# A minibinder at the surface of a MaoC-like domain

Target, a MaoC-like domain-containing protein from a Gammaproteobacteria bacterium: METKVKSIEDVVFGEELPVYLPDTSLKKSAEFASLVGWEGARFSNHEKAKEEGLAGAMMPGILNQAYFSAMIHRWAPNSTLLSIDTIFRAPVIADQEYSMQATVTDIDEDQRIIEIDLIMSNQKKETRVLGTARIGL

Starting binder, 79 residues: MSAADVVAEVVETLPSGLSLRLVRDRETGRVRLELRDPDGRLLAAFDPDSDDPPPPESAANARRRLTPEQREELRRLFD

Folding the sequences together gives this model.
């Protein structure tokens, strides 16, 4: 059973959103890179990325932001995403497994705005992306 | 674009005028990433939750319409 919310009055400070498992496959990264014409780039080919000194092809940052937006929408389908700000602490390498976690850090019932802290971590629990989202609910 | 089709939006416009948008479809609730040229024309749309690849024609159109500077602009933004 998914823990969805319909209104700000149902939101609890410190509540954790359901964990989201993004598709961080090379296929997804390469599909996005193809959209922007980045052929043979570090976003679409593991061997090319390794030649550039990376551990493998990396997921584009804005694609990771889109996954955070999808996670929030699944939890609060009636919400409006007002802003999302991220800090990329380390490359997200394609074809590895990651999880996204989020926690409610502020609830303003008068303005009907919720602030959410975001984390994307690898299987060793090492942080790759930190962020903050603000939503209207 | 139609306001009736959009519920949530985060927009980034690059110095070249190229824009990236995170939008939520009003009827389905699905999130998509839209790439638009400086004239506002949709070049490509990407649904992060879709199992289907984008159509090959759409990808080819985006590649042909972007300058090398615009491609680098996008890459640097996403690093």
């Amino acid at each position: 059973m998914e823990t969805k919310v319909k209104s700000i009055e149902d939101v609890v400070f410190g509540e954790e959103l359901p964990v989201y498992l993004p598709d961080t496959s090379l296929k997804k990264s390469a599909e996005f890179a193809s959209l922007v014409g980045w052929e043979g780039a570090r976003f679409s080919n593991h061997e090319k990325a390794k030649e550039e000194g990376l551990a493998g092809a990396m997921m584009p940052g804005i694609l990771n932001q889109a996954y955070f937006s999808a996670m929030i929408h699944r939890w609060a389908p009636n919400s409006t995403l007002l802003s999302i700000d991220t800090i990329f602490r380390a490359p997200v390498i394609a074809d590895q497994e990651y999880s996204m976690q989020a926690t409610v850090t502020d609830i303003d019932e008068d303005q009907r705005i919720i602030e959410i802290d975001l984390i994307m971590s690898n299987q060793k629990k090492e942080t790759r992306v930190l962020g903050t989202a603000r939503i209207g609910l | 674009m139609s306001a009736a089709d959009v519920v949530a939006e985060v927009v980034e416009t690059l110095p070249s005028g190229l824009s990236l948008r995170l939008v939520r479809d009003r009827e389905t609730g699905r999130v998509r990433l839209e790439l638009r040229d400086p004239d506002g024309r949709l070049l490509a749309a990407f649904d992060p939750d879709s199992d289907d690849p984008p159509p090959p024609e759409s990808a080819a159109n985006a590649r042909r319409r972007l300058t090398p500077e615009q491609r680098e602009e996008l890459r640097r933004l996403f690093d």

The site includes two helical stretches of the target, Lys27 to Val36 and Gly61 to His73, a loop bearing Trp38, Arg42 and Phe43, and a strand beginning at Thr80. The binder meets it with a sheet, loops and two helices. All structures and outcomes here come from computation, with nothing measured in the laboratory.

Every replacement is in the binder. Each variant is built on the working design, the best so far, and compared with it.

## The binder's sheet and adjoining loop

The call for R24K+R63L is that predicted binding goes down. In the starting design, strand residue Arg24 rests on the target's His73 and hydrogen-bonds to the backbone of Ser79, while Arg63, in the first helix, forms a salt bridge with the target's Glu39. Lysine keeps the charge with less reach, and leucine cannot form a salt bridge. The variant has no reliable modelled pose, and either replacement could be responsible. Both are dropped.

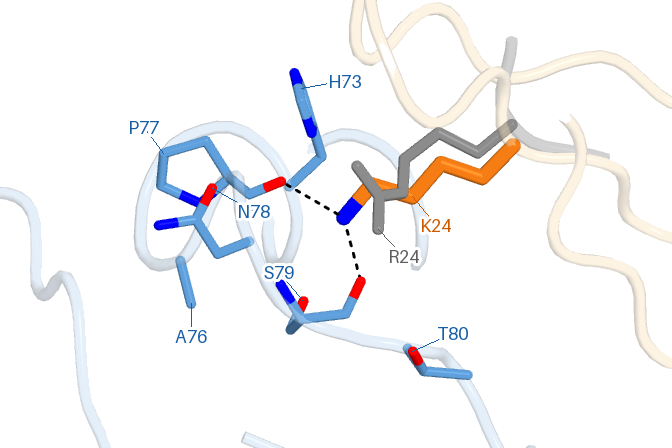
R24K near the target's His73 and Ser79, with the old side chain gray, the new one orange and target residues blue. These views use one predicted model apiece and draw its polar contacts as dashes; some don't hold up in repeat predictions, and the text doesn't count them.

R24Y+S58I is flagged as probably tighter in the model. Tyr24 keeps the contact with the target's His73 and hydrogen-bonds to the backbone of Pro77 instead of Ser79, so a positive charge appears dispensable here. In the first helix, Ile58 lies against the target's Leu35, which serine only grazed. The binder's Glu9 also engages the target's His73, Thr80 and Leu81, while its Gly29 loses a hydrogen bond to His73. The credit cannot be divided, and the pair enters the working design.

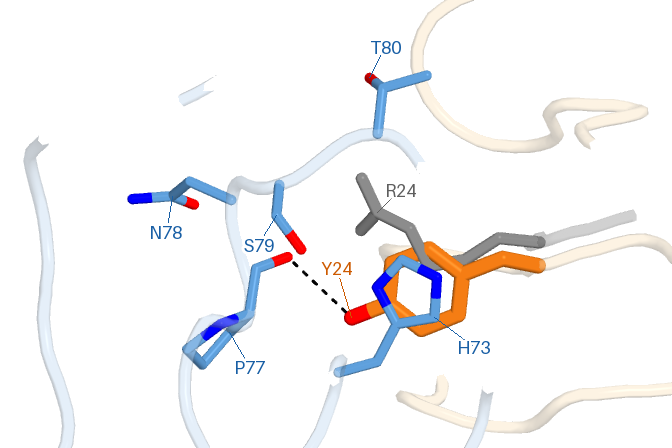
R24Y with the target's His73, Pro77 and Ser79.

For L20V+L33I, the computed verdict is stabilizing for binding. Both strand positions keep their target partners: Ile62 for Val20, and Phe32, Ile62, Leu63 and Ala66 for Ile33. The binder's Leu22 gains contact with the target's Ile62 and Gln65. Valine and isoleucine are β-branched and suit strands, so they may settle the sheet more closely on this hydrophobic patch. Both are carried forward.

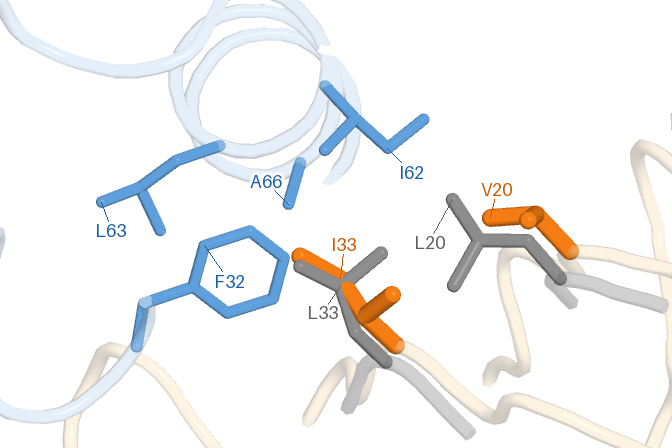
L33I and L20V beside the target's Phe32, Ile62, Leu63 and Ala66.

With D49L, predicted binding is flat. This loop position gives up a hydrogen bond to the target's Tyr20 and gains nonpolar contact with Tyr67, plausibly an even exchange. The working design keeps Asp49.

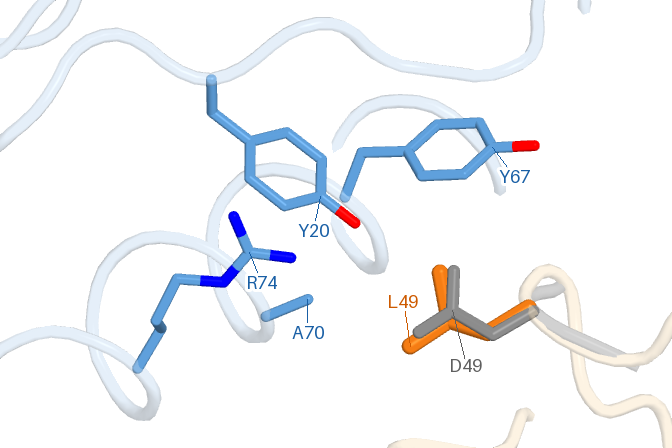
D49L near the target's Tyr20 and Tyr67.

## The second helix and its surroundings

L74H is flagged as probably far looser, according to the prediction. Leu74, in the second helix, sits against the target's Val36 and Trp38; with histidine, the complex cannot be modelled with confidence. A polar ring likely fits badly on these hydrophobic side chains. This replacement comes alone, so the predicted loss belongs to position 74, and leucine stays.

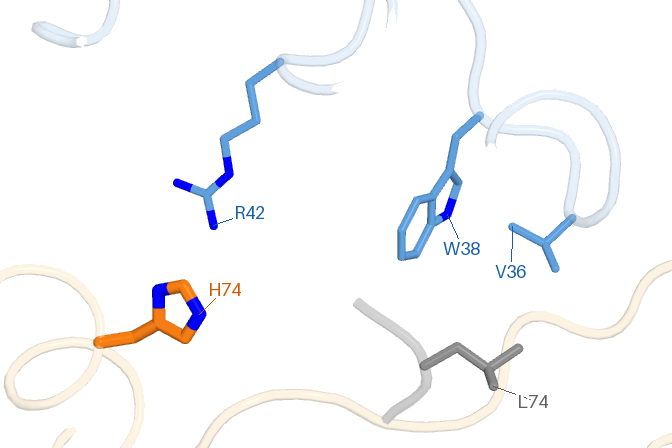
L74H laid onto the working design's pose, beside the target's Val36, Trp38 and Arg42.

The computed verdict on E9A+R75H is destabilizing. Glu9, in the first strand, hydrogen-bonds to the target's His73 and the backbone of Leu81, whereas alanine merely touches Leu81. His75 keeps arginine's contact with the target's Trp38 and adds Phe43, but the binder's Phe78 loses the target's Phe32. The missing hydrogen bonds are a plausible cause, though not an isolated one. Neither replacement is kept.

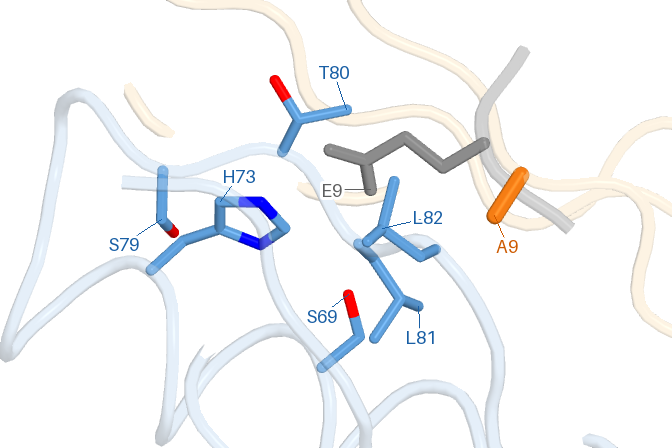
E9A with the target's His73, Thr80 and Leu81.

Predicted binding goes up with L43V+D79E. Strand position 43 has no lasting target contact with either side chain, and the terminal Glu79 keeps aspartate's salt bridge to the target's Arg42. Elsewhere the binder gains contacts with the target's Lys27, Leu35 and Val36, while Glu9 loses packing against His73 and Thr80. Glutamate's longer reach or valine's preference for strands may help, but the contacts do not settle it. Both join the working design.

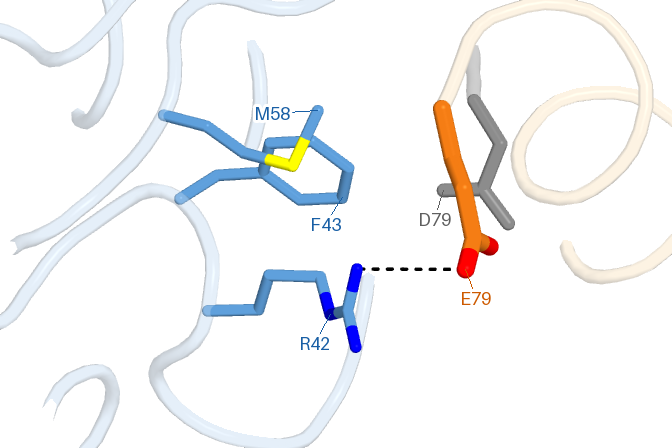
D79E near the target's Arg42, Phe43 and Met58.

G29Y+R75F is flagged as probably indistinguishable from the working design in modelled binding. Tyr29 reaches the target's Pro77, where glycine had no steady partner. Phe75 keeps contact with the target's Trp38 and Phe43 and packs against Arg42, removing a close pairing of positive charges. These apparent gains coincide with lost contacts to the target's Lys27 and Val36, which may offset them. The pair is set aside.

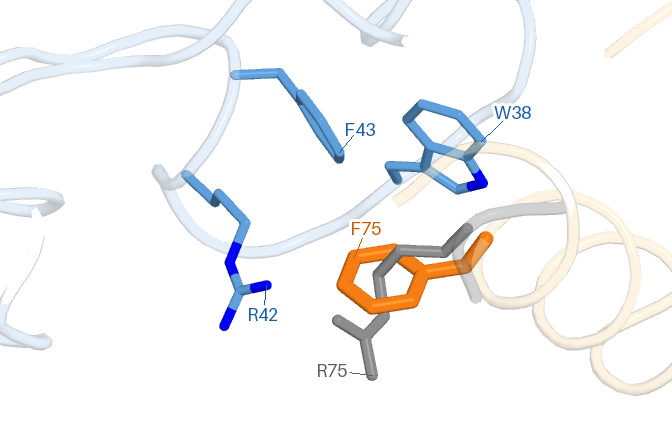
R75F among the target's Trp38, Arg42 and Phe43.

## The helical face around Phe32 and Tyr67

For E9S+F46V, the computed verdict is strongly destabilizing. Phe46, in the fourth strand, spans the target's Lys28, Glu31, Phe32, Leu35 and Leu63; the smaller valine reaches only Phe32 and Leu35. Ser9 keeps contact with the target's Leu81 and hydrogen-bonds to its backbone, but loses Leu82. Removing the broad aromatic ring is the likelier cause, although serine may contribute. Both are dropped.

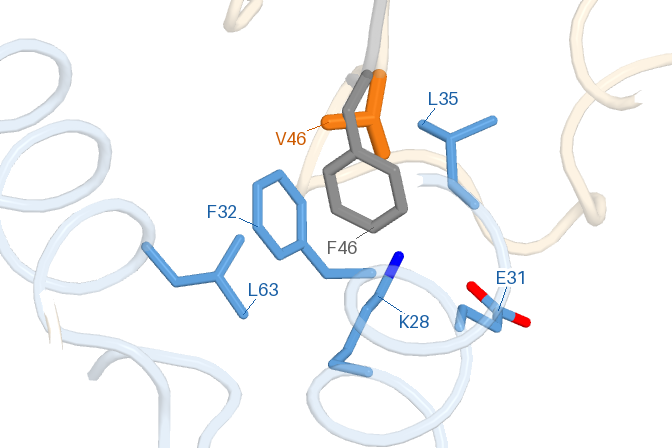
F46V with the target's Lys28, Glu31, Phe32, Leu35 and Leu63.

The call for I33F is that predicted binding falls sharply. Phenylalanine still touches the target's Phe32 and Ile62 but loses Leu63 and Ala66, and new hydrogen bonds from the binder's Pro48 and Asp49 do not compensate. Since leucine and isoleucine both reach the whole patch, the rigid ring is probably too bulky or the wrong shape. Ile33 stays.

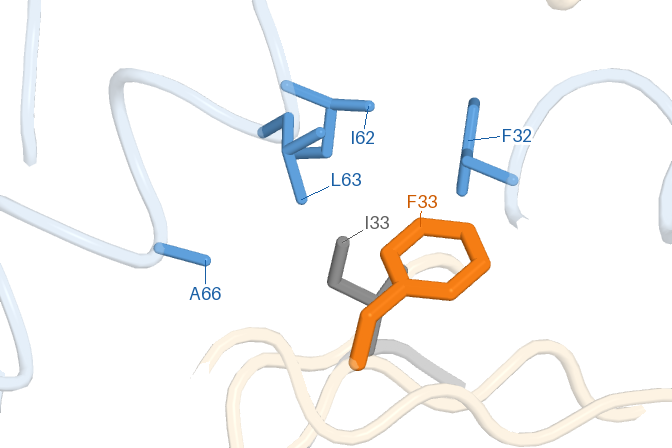
I33F against the target's Phe32, Ile62, Leu63 and Ala66.

D49L, now on the design carrying L43V+D79E, is flagged as probably tighter in the model. Here Asp49 only brushes the target's Tyr20 and Tyr67, so leucine gains the Tyr67 contact with no hydrogen bond to surrender. That may explain the difference from its earlier neutral result. The binder's Glu79 also packs against the target's Arg42. Leu49 enters the working design.

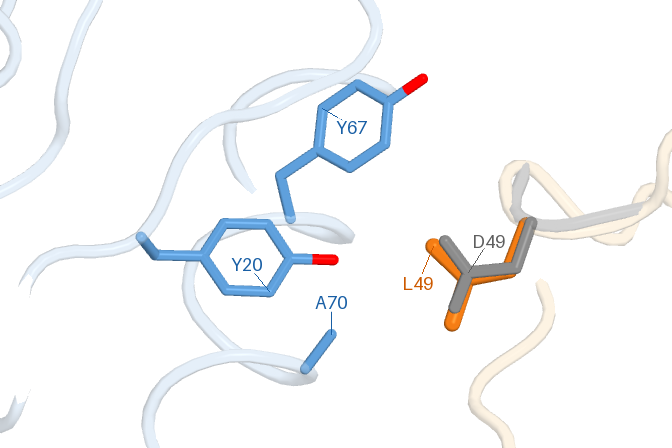
D49L beside the target's Tyr20, Tyr67 and Ala70.

## Along the binder's chain

The computed verdict on A8P is neutral. Neither side chain at this first-strand position holds a contact with the target. Proline can disrupt a strand, but no cost shows here. Ala8 is retained.

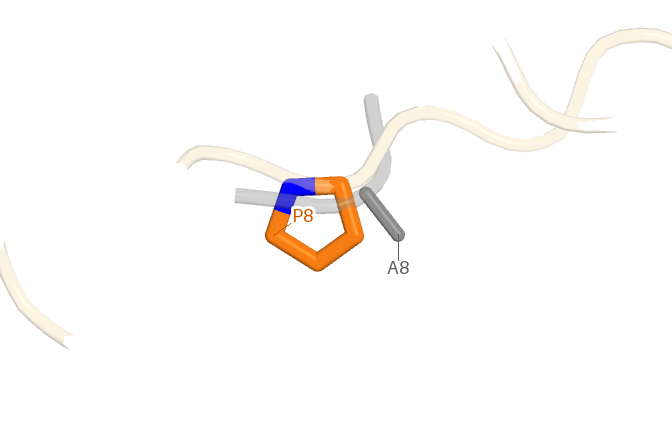
A8P, with no target residue near enough to draw.

Predicted binding is flat with D52G+L77A. Loop residue Asp52 only skims the target's Glu31, and glycine is similarly marginal near Lys27 and Glu31. Position 77, in the second helix, has no steady partner either way. The binder's Phe78 loses packing with the target's Gly61, at no evident cost. The working design is unchanged.

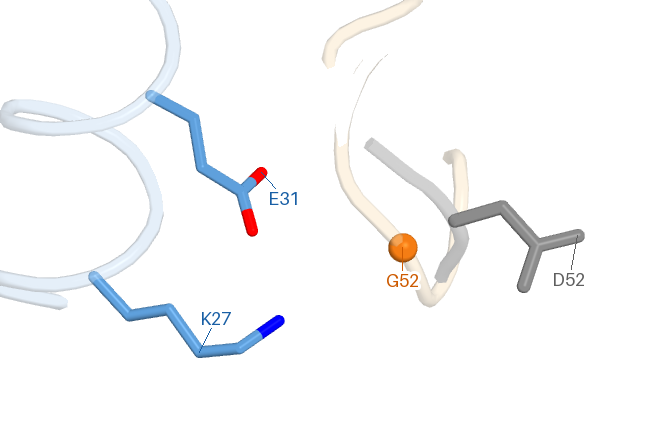
D52G near the target's Lys27 and Glu31.

N61L+L77A is flagged as probably no different in modelled binding. Neither helical position engages the target before or after, so the new leucine presumably has nothing there to cover. The pair is not adopted.

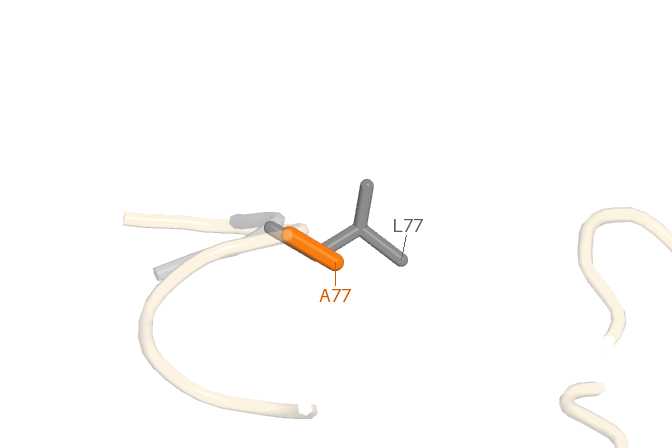
L77A, with no target residue in drawing range.

For D5N, the computed verdict is neutral. It removes a negative charge near the N-terminus, where neither residue has a lasting target contact. Asp5 remains.

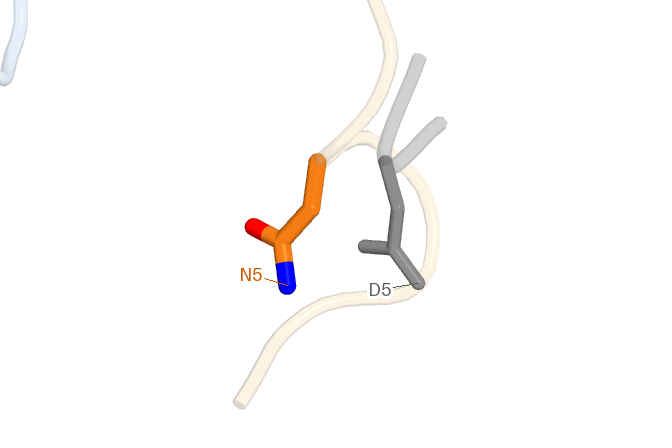
D5N, with no target residue close enough to show.

The call for P54M+R71K is that predicted binding goes down. Met54 touches the target's Leu35 as proline does, but may leave its loop more flexible. Lys71, in the second helix, keeps contact with the target's Gly37 and the backbone-mediated hydrogen bond with Trp38, yet loses Val36. New contacts from the binder's Arg63 to the target's Ser34 and Gly37 do not make up the difference. Either replacement could be at fault, and neither is kept.

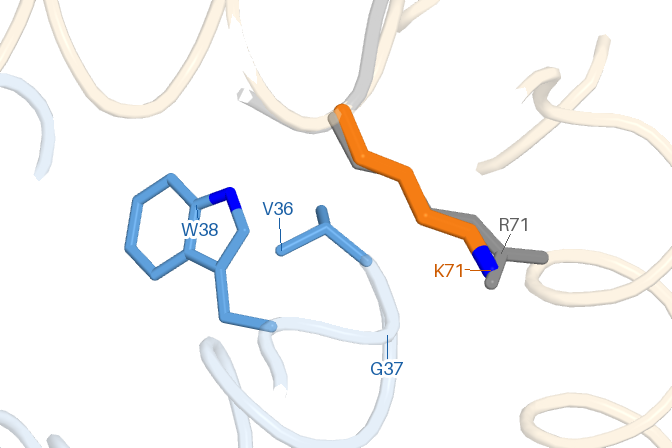
R71K beside the target's Val36, Gly37 and Trp38.

## What the target asks of a binder

The best design overall carries L20V+R24Y+L33I+L43V+D49L+S58I+D79E. Its modelled interface is confident, and its predicted binding is far better than that of the starting design.

Final binder: MSAADVVAEVVETLPSGLSVRLVYDRETGRVRIELRDPDGRLVAAFDPLSDDPPPPEIAANARRRLTPEQREELRRLFE

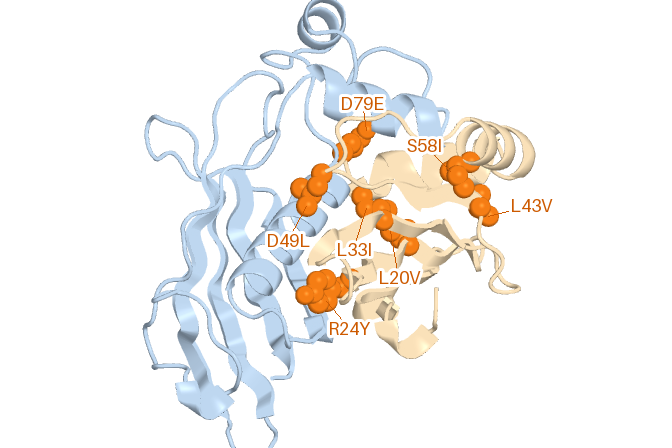
The final complex, with the target pale blue, the binder pale orange and side chains that differ from the start as orange spheres.

The predictions favor a closely fitted hydrophobic center. Binder position 33 suits an aliphatic side chain against the target's Phe32, Ile62, Leu63 and Ala66, and position 74 suits leucine against Val36 and Trp38. A large aromatic at 46 appears to suit the surface around the target's Leu35, though that evidence comes from a paired change. Binder residues Val20, Leu22, Val31 and Phe78 complete the patch, and Leu49 on the target's Tyr67 helps where it costs no hydrogen bond.

Around this center, the favored design places Glu9 and Tyr24 by the target's His73, each hydrogen-bonding to nearby backbone, Arg71 along Val36 to Trp38, and Glu79 opposite Arg42.

The predictions argue most clearly against phenylalanine at 33 and histidine at 74. They also suggest caution in shrinking binder residues Phe46 or Glu9, or replacing Pro54, Arg63 or Arg71. The replacements tried at positions 5, 8, 52, 61 and 77, which have little or no target contact, leave predicted binding about where it was.